The target is the transcription factor Pcc1 from Spizellomycetales.

Target sequence: MSTLAHTVTINIPFPDTRLATIAQQVLSVDKELKAAECQKEMNVEGTSLVVTIRGVSVRVVRTAVSSFLDFAGLVVNTMEAFGEDEPR

Starting nanobody, numbered sequentially along the chain: QVQLQESGGGLVQAGGSLRLSCAASGSISGILAMGWYRQAPGKEREFVAGIFVNGYILYADSVKGRFTISRDNDTVYLQMNSLKPEDTAVYYCAALLPSRRGRRRVRIYWGQGTQVTVSS

In silico complex, binder last:
Amino acid sequence: MSTLAHTVTINIPFPDTRLATIAQQVLSVDKELKAAECQKEMNVEGTSLVVTIRGVSVRVVRTAVSSFLDFAGLVVNTMEAFGEDEPR
Amino acid sequence: QVQLQESGGGLVQAGGSLRLSCAASGSISGILAMGWYRQAPGKEREFVAGIFVNGYILYADSVKGRFTISRDNDTVYLQMNSLKPEDTAVYYCAALLPSRRGRRRVRIYWGQGTQVTVSS
């Protein structure tokens, strides 16, 4: 993957590993449109979801990170609506 | 914008089964998840089961192993087996969509509810 030289890593903390795993699985539906230009990997580490985005340029990575964070916010808020531990 | 039509509720003896259906119509192209909540008299509305757009499924602990949620296009089903009197409630279908008020905010649309009564 020598052409994907630009990397950003995002750590998203969750209250527990179960929630991080759910988030990983739901967020995996967002596939890259141009895999030769941008790739995304997600791993659950402890209670956190660790997301690594690699791309061919800073512009590609910046766009992918922005899109990912928007979708992740929607997913987290959807999970909150479903998994009511204690809203307050 | 989004209309939800539930069906399938009714009266059933403990140990019995019911299948609820919820058809979504209207501006549904942005649905993030659909699911079921329930509200018993004197209690708060509580989550029962949900299915995300990618097919991932969540259940409340109280229904795991007895209830099964599934989706066929824009219709979501809840198969309820081994019903108990404590499952008696109004069951509401919910659809969760992005809100116009923010890039990461979610709006919930609700159905009118369908009564499930489990007699002992």

The structures and binding changes below are all computed predictions, not measurements.

## Mutant 1: A33E, L58T, I108R

The likely effect of A33E, L58T and I108R is that binding gets weaker. In the starting design, which was the first baseline, the binder's A33 (CDR1) and L58 (CDR2) both rested on target F82. L58 also reached target I22, while I108 (CDR3) grazed target A81. Making all three polar may have taken away too much hydrophobic contact, but the mutant had no reliable pose to check that against.

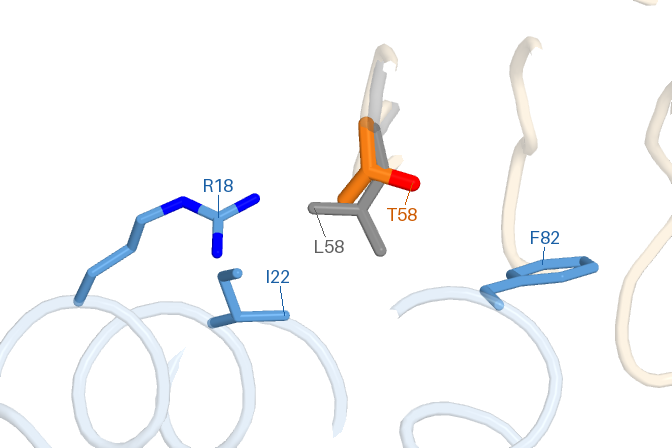
L58T overlaid on the earlier design's pose near target R18, I22 and F82, with the old side chain gray, the new one orange and target residues blue. The close-ups each come from a single predicted structure, whose polar contacts are dashed; the text counts only contacts that most of the models share.

## Mutant 2: G50L, Y56I, P98I

With G50L, Y56I and P98I, the binder was predicted to bind less tightly. In CDR2, G50 had only brushed target F82, while Y56 covered target I22, Q25 and V26. P98 in CDR3 lay against target L74. The model could not place this mutant with confidence, so crowding at 50, loss of the broad ring at 56 and a changed loop shape at 98 were all possible causes.

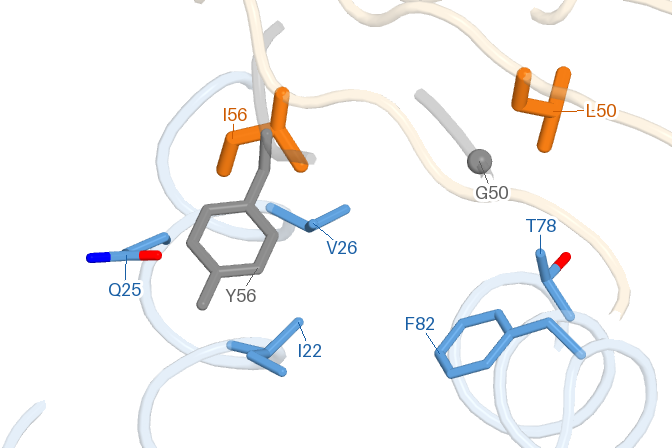
Y56I and G50L with target I22, Q25, V26, T78 and F82.

## Mutant 3: L32P

The short version for L32P: likely worse binding. The CDR1 leucine had made a hydrophobic contact with L74 on a target helix. Proline has less reach and restricts the backbone, and either could explain why no dependable pose emerged.

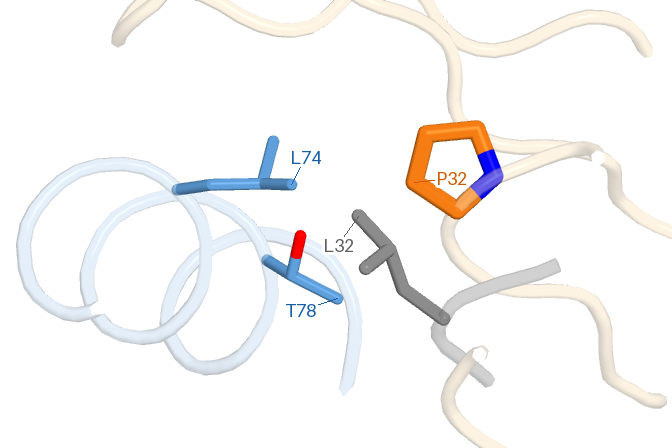
L32P beside target L74 and T78.

## Mutant 4: V53F, A94V, L96V

Carrying V53F, A94V and L96V, the complex appeared more stable in the model than the baseline. V53 in CDR2 had made no consistent contact, but F53 reached a hydrophobic patch formed by target V26, V29 and F71. In CDR3, V94 just touched target F82, which alanine had not, and V96 kept leucine's contacts with target T78 and F82. Binder I108 also settled against target A81.

The newly covered patch was the most obvious explanation, although F53 was not tested alone. This mutant became the baseline.

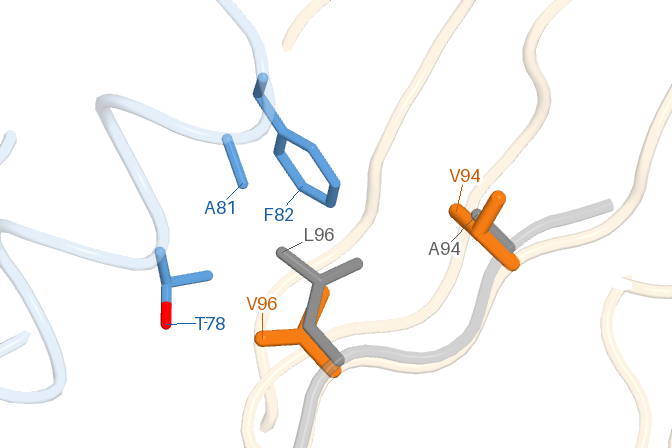
L96V and A94V with target T78, A81 and F82.

## Mutant 5: Y56N, P98L, V106L

One would expect the Y56N, P98L and V106L mutant to bind much more weakly than the baseline. Asparagine offered far less surface than the tyrosine covering target I22, Q25 and V26. The two CDR3 mutations altered residues that both leaned on target L74, with V106 also meeting target N77. No trustworthy pose came out. As in mutant 2, positions 56 and 98 changed together, so their effects could not be separated.

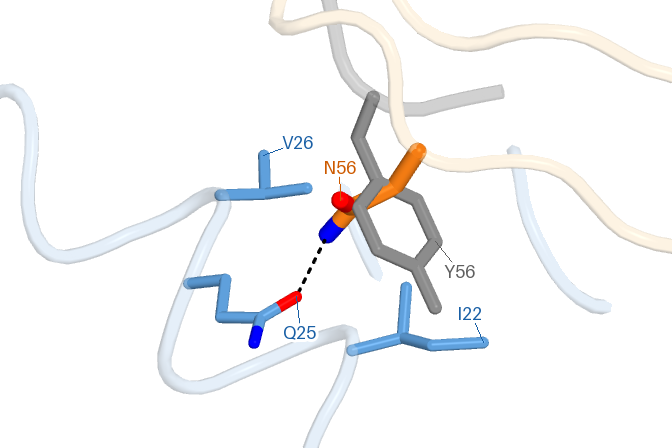
Y56N with target I22, Q25 and V26.

## Mutant 6: L32S, Y56L, R104K

L32S, Y56L and R104K were evaluated together, and the predicted effect on binding was strongly unfavorable. L32 and Y56 both shrank, presumably weakening their hold on target L74 and the target I22/Q25/V26 patch, respectively. R104 in CDR3 had lain along target L69, D70 and G73, with a salt bridge to D70 and a backbone hydrogen bond to target N77. Lysine preserved the charge, but the complex could no longer be modelled reliably.

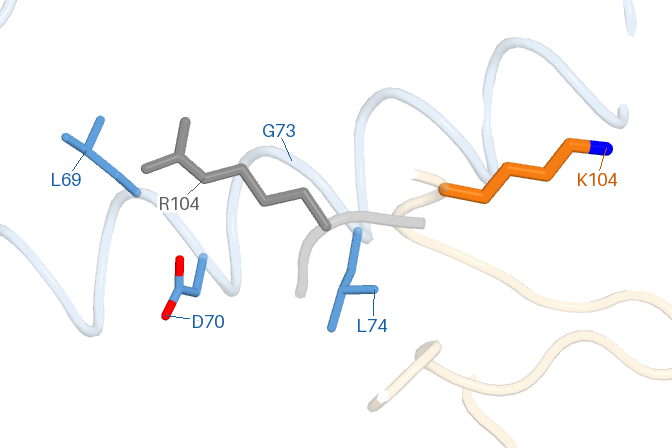
R104K overlaid on the earlier design's pose near target L69, D70, G73 and L74.

## Mutant 7: A33E, L58T, V94I

The likely effect of A33E, L58T and V94I is that binding gets stronger. I94 made proper contact with target F82, where valine had only skimmed it. T58 kept leucine's contact with target I22 and added a hydrogen bond to target E84. E33 lay against target T78 and F82, though its charge sat close to that of E84.

Nearby, binder F52 traded target T78 and F82 for I22 and E84, and framework Y37 lost its hydrogen bond to the target A81 backbone. A33E and L58T had also been in mutant 1, so their value seemed to depend on the surrounding residues. This became the new baseline.

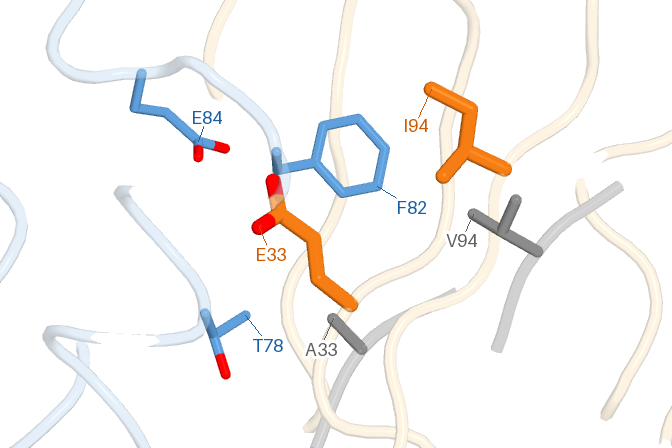
A33E and V94I with target T78, F82 and E84.

## Mutant 8: L32H

With L32H, the binder was predicted to bind far less tightly. In this baseline L32 rested on target T78. Histidine is flatter and more polar, and the mutant had no convincing pose. Together with L32P, this suggested that the site suits a flexible aliphatic side chain.

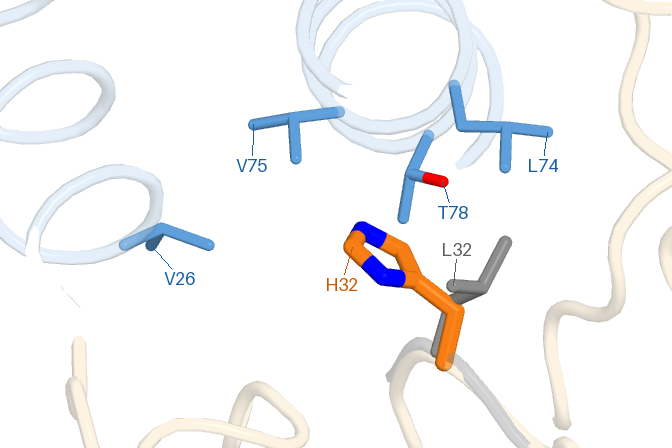
L32H overlaid on the earlier design's pose near target V26, L74, V75 and T78.

## Mutant 9: E33Q, F53A, I108M

The short version for E33Q, F53A and I108M: likely much worse binding. F53A removed the ring covering target V26, V29 and F71, and I108M changed the residue touching target A81. E33Q should have relieved any repulsion from target E84, yet no reliable pose was found. Losing the ring was a plausible cause, but not an isolated one.

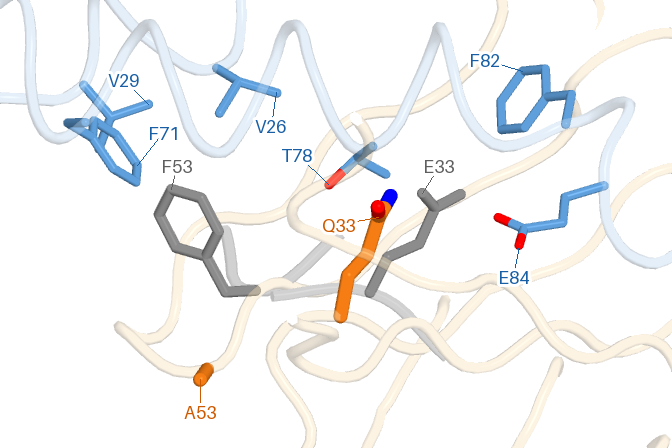
E33Q and F53A with target V26, V29, F71, T78, F82 and E84.

## Mutant 10: I108R

Carrying I108R, the complex appeared more stable in the model than the baseline. Isoleucine had simply rested against target A81, whereas arginine hydrogen-bonded to its backbone. A81 sits near the end of a helix, where exposed carbonyls often welcome a long, positively charged donor. Binder V96 picked up contact with A81, while Y37 lost its packing on target F82 and R104 drew away from target L69.

I108R was carried into the baseline. All three mutations from mutant 1 were now present, this time alongside F53, I94 and V96.

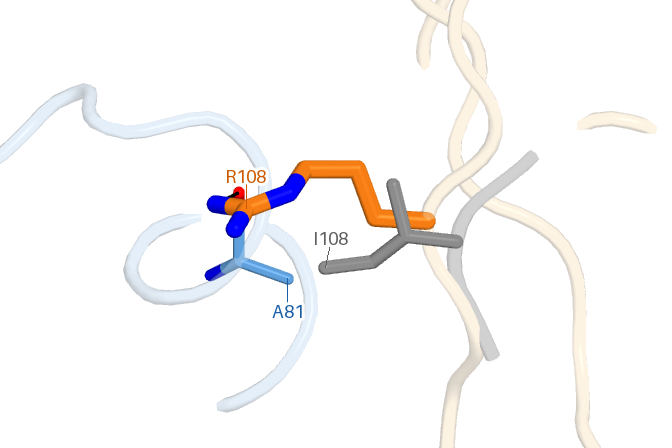
I108R beside target A81.

## Mutant 11: E33A, F52Y, R108M

One would expect the E33A, F52Y and R108M mutant to bind more weakly than the baseline. A33 stayed on target F82 without the like-charge pairing with E84. In CDR2, Y52 kept target I22, V26 and M79, added T78 and F82, and hydrogen-bonded to E84.

Against that, M108 could touch target A81 but not donate arginine's hydrogen bond, and binder L32 and T58 lost target T78 and I22, respectively. Those losses may have outweighed the gains.

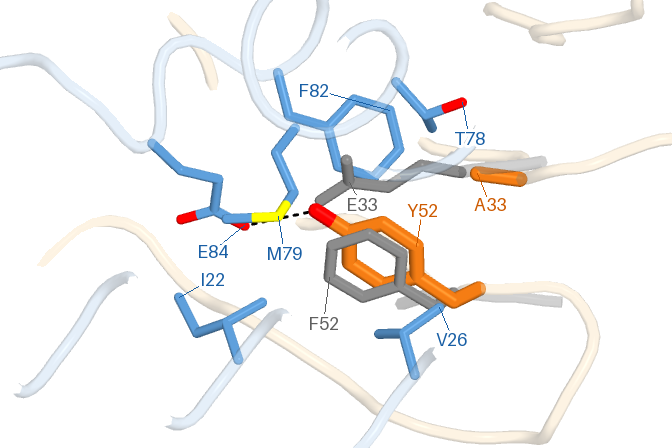
F52Y and E33A with target I22, V26, T78, M79, F82 and E84.

## Mutant 12: G35D, Y59Q, R103L

G35D, Y59Q and R103L were evaluated together, and the predicted effect was strongly unfavorable. L103 in CDR3 still touched target D70 but could not form arginine's salt bridge. Q59 in CDR2 lost the backbone hydrogen bond to target R88. D35 put a charge where the CDR1 glycine had grazed target F82, and found no steady partner. The binder shifted, pulling E33 off F82, and new CDR3 contacts with target E86 apparently did not compensate.

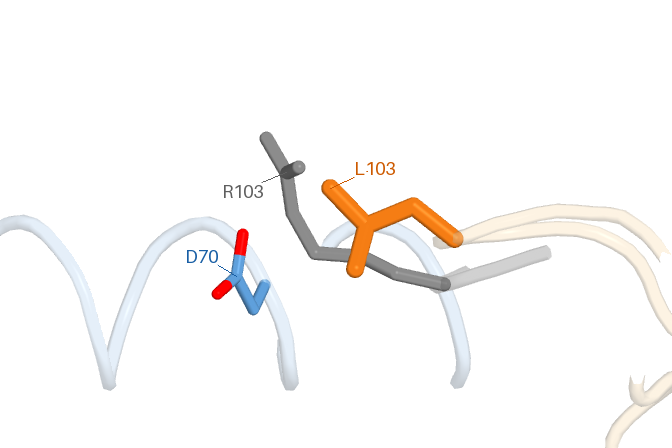
R103L beside target D70.

## Mutant 13: L32R, E33D, R104V

The likely effect of L32R, E33D and R104V is that binding gets much weaker. R32 kept target L74 but lost T78, while the shorter D33 hydrogen-bonded to T78. V104 retained the contacts with target D70 and G73 and the backbone bond to N77, but not the salt bridge. The pose also moved, and binder F53 came off target V26, so the damage seemed to spread beyond the mutated sites.

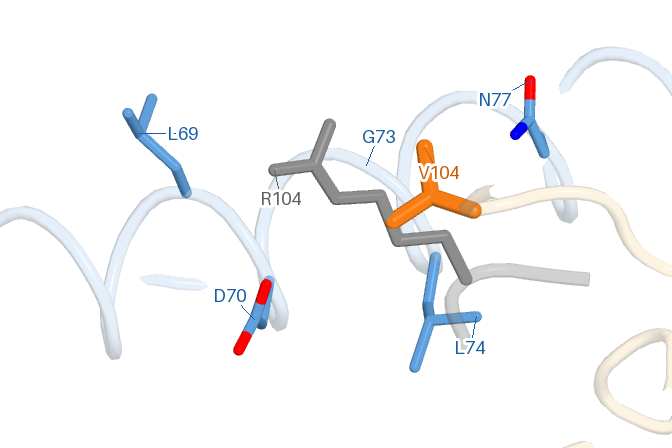
R104V with target L69, D70, G73, L74 and N77.

## Mutant 14: I94S

With I94S, the binder was predicted to bind far less tightly. Small, polar serine lost isoleucine's contact with target F82. The binder repositioned, and its L32 left target L74 and T78, although R104 found a salt bridge to target E80. As a single mutation, this was good evidence that hydrophobic bulk at 94 helps hold the modelled interface in place.

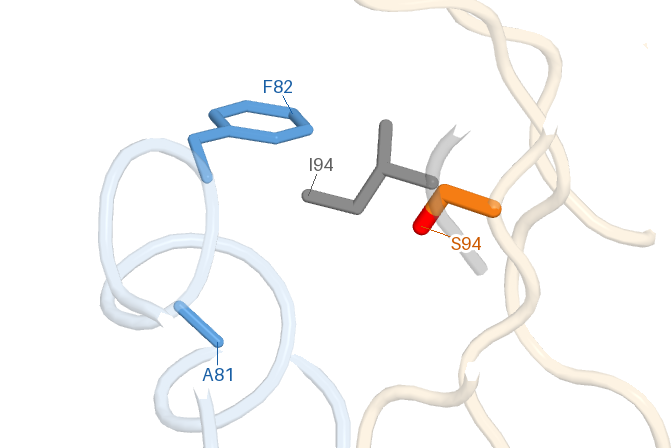
I94S with target A81 and F82.

## Mutant 15: E33A, Y56L, R104T

The short version for E33A, Y56L and R104T: likely much worse binding. L56 touched only target Q25, giving up the tyrosine's contacts with I22 and V26, and binder T58 lost I22 as well. A33 kept target F82 but no longer reached E84. T104 held the backbone bond to target N77 without the D70 salt bridge. Uncovering hydrophobic surface around target I22 plausibly contributed to the drop.

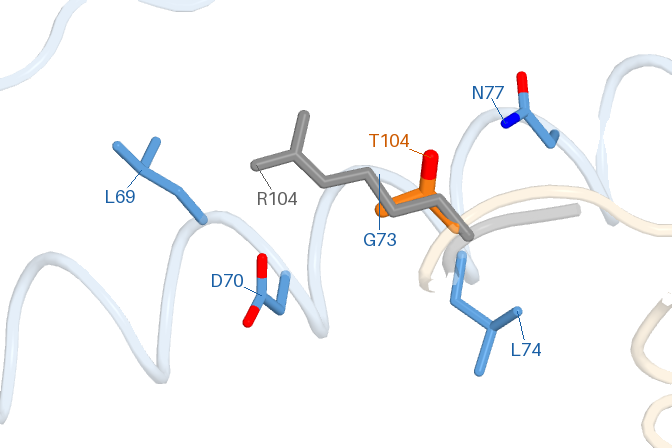
R104T with target L69, D70, G73, L74 and N77.

## Mutant 16: R103H, R105E, R108F

Carrying R103H, R105E and R108F, the complex appeared far less stable in the model than the baseline. Three CDR3 arginines went at once: R103 had paired with target D70, R105 had brushed target L74, and R108 had bonded to the target A81 backbone. Losing so much positive charge near an acidic surface was a reasonable suspect, though the pose was too uncertain to say more.

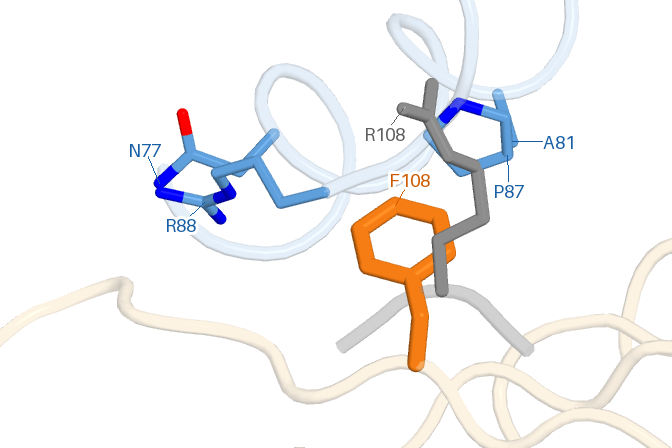
R108F with target N77, A81, P87 and R88.

## Mutant 17: F53Y, R104L, R108K

One would expect the F53Y, R104L and R108K mutant to bind about as tightly as the baseline. Y53 kept target V26 and F71, trading the V29 contact for a hydrogen bond to the V26 backbone. K108 preserved the bond to target A81. L104 kept its backbone bond to target N77 but lost the D70 salt bridge and the G73 contact.

That salt bridge therefore looked dispensable, at least in this combination, and its loss alone may not explain mutants 13 and 15. The baseline stayed unchanged.

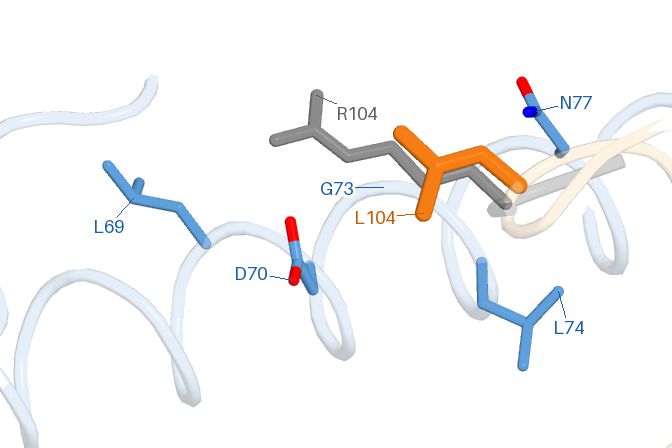
R104L with target L69, D70, G73, L74 and N77.

## Mutant 18: E33Y, R104K, R108M

E33Y, R104K and R108M were evaluated together, and the predicted effect was strongly unfavorable. Tyrosine may have crowded the spot where E33 met target F82 and E84. Methionine removed the hydrogen bond donor for target A81, while lysine kept a positive charge where R104 had faced target D70. With no credible pose, the cause remained open.

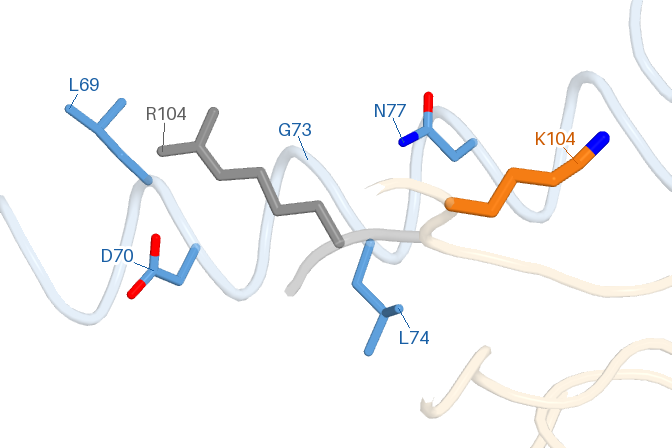
R104K overlaid on the earlier design's pose near target L69, D70, G73, L74 and N77.

## The best design and what the predictions favor

Mutant 10 was the best overall, with a confidently modelled interface and much better predicted binding than the start. It carried A33E, V53F, L58T, A94I, L96V and I108R.

Final sequence: QVQLQESGGGLVQAGGSLRLSCAASGSISGILEMGWYRQAPGKEREFVAGIFFNGYITYADSVKGRFTISRDNDTVYLQMNSLKPEDTAVYYCIAVLPSRRGRRRVRRYWGQGTQVTVSS

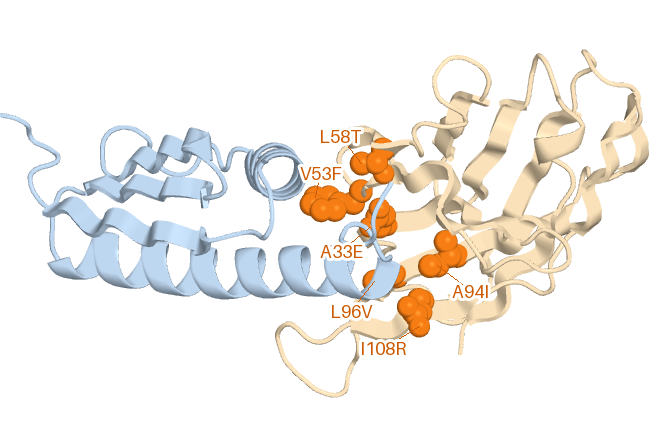
The whole final complex, with the target pale blue, the binder pale orange and side chains that differ from the start as orange spheres.

The predictions favor hydrophobic cover for the target's helices. Binder I94, V96 and framework F47 surrounded target F82, and L32 lay on target L74 and T78. Aromatics at binder positions 52, 53 and 56 covered target I22, V26, V29, F71 and M79.

Around that core, they favor a long, positive donor at 108 for the target A81 backbone, with arginine best supported and lysine apparently tolerated. The best design also paired T58 with target E84 and both R103 and R104 with target D70, though R104 could be replaced in one combination.

The clearest things to avoid, each predicted to weaken binding on its own, were serine at 94 and proline or histidine at 32. Every mutant that replaced Y56, R103 or E33 also fared worse, but always alongside other mutations. Even E33, with its like charge beside target E84, is thus best judged in the context of its neighbors.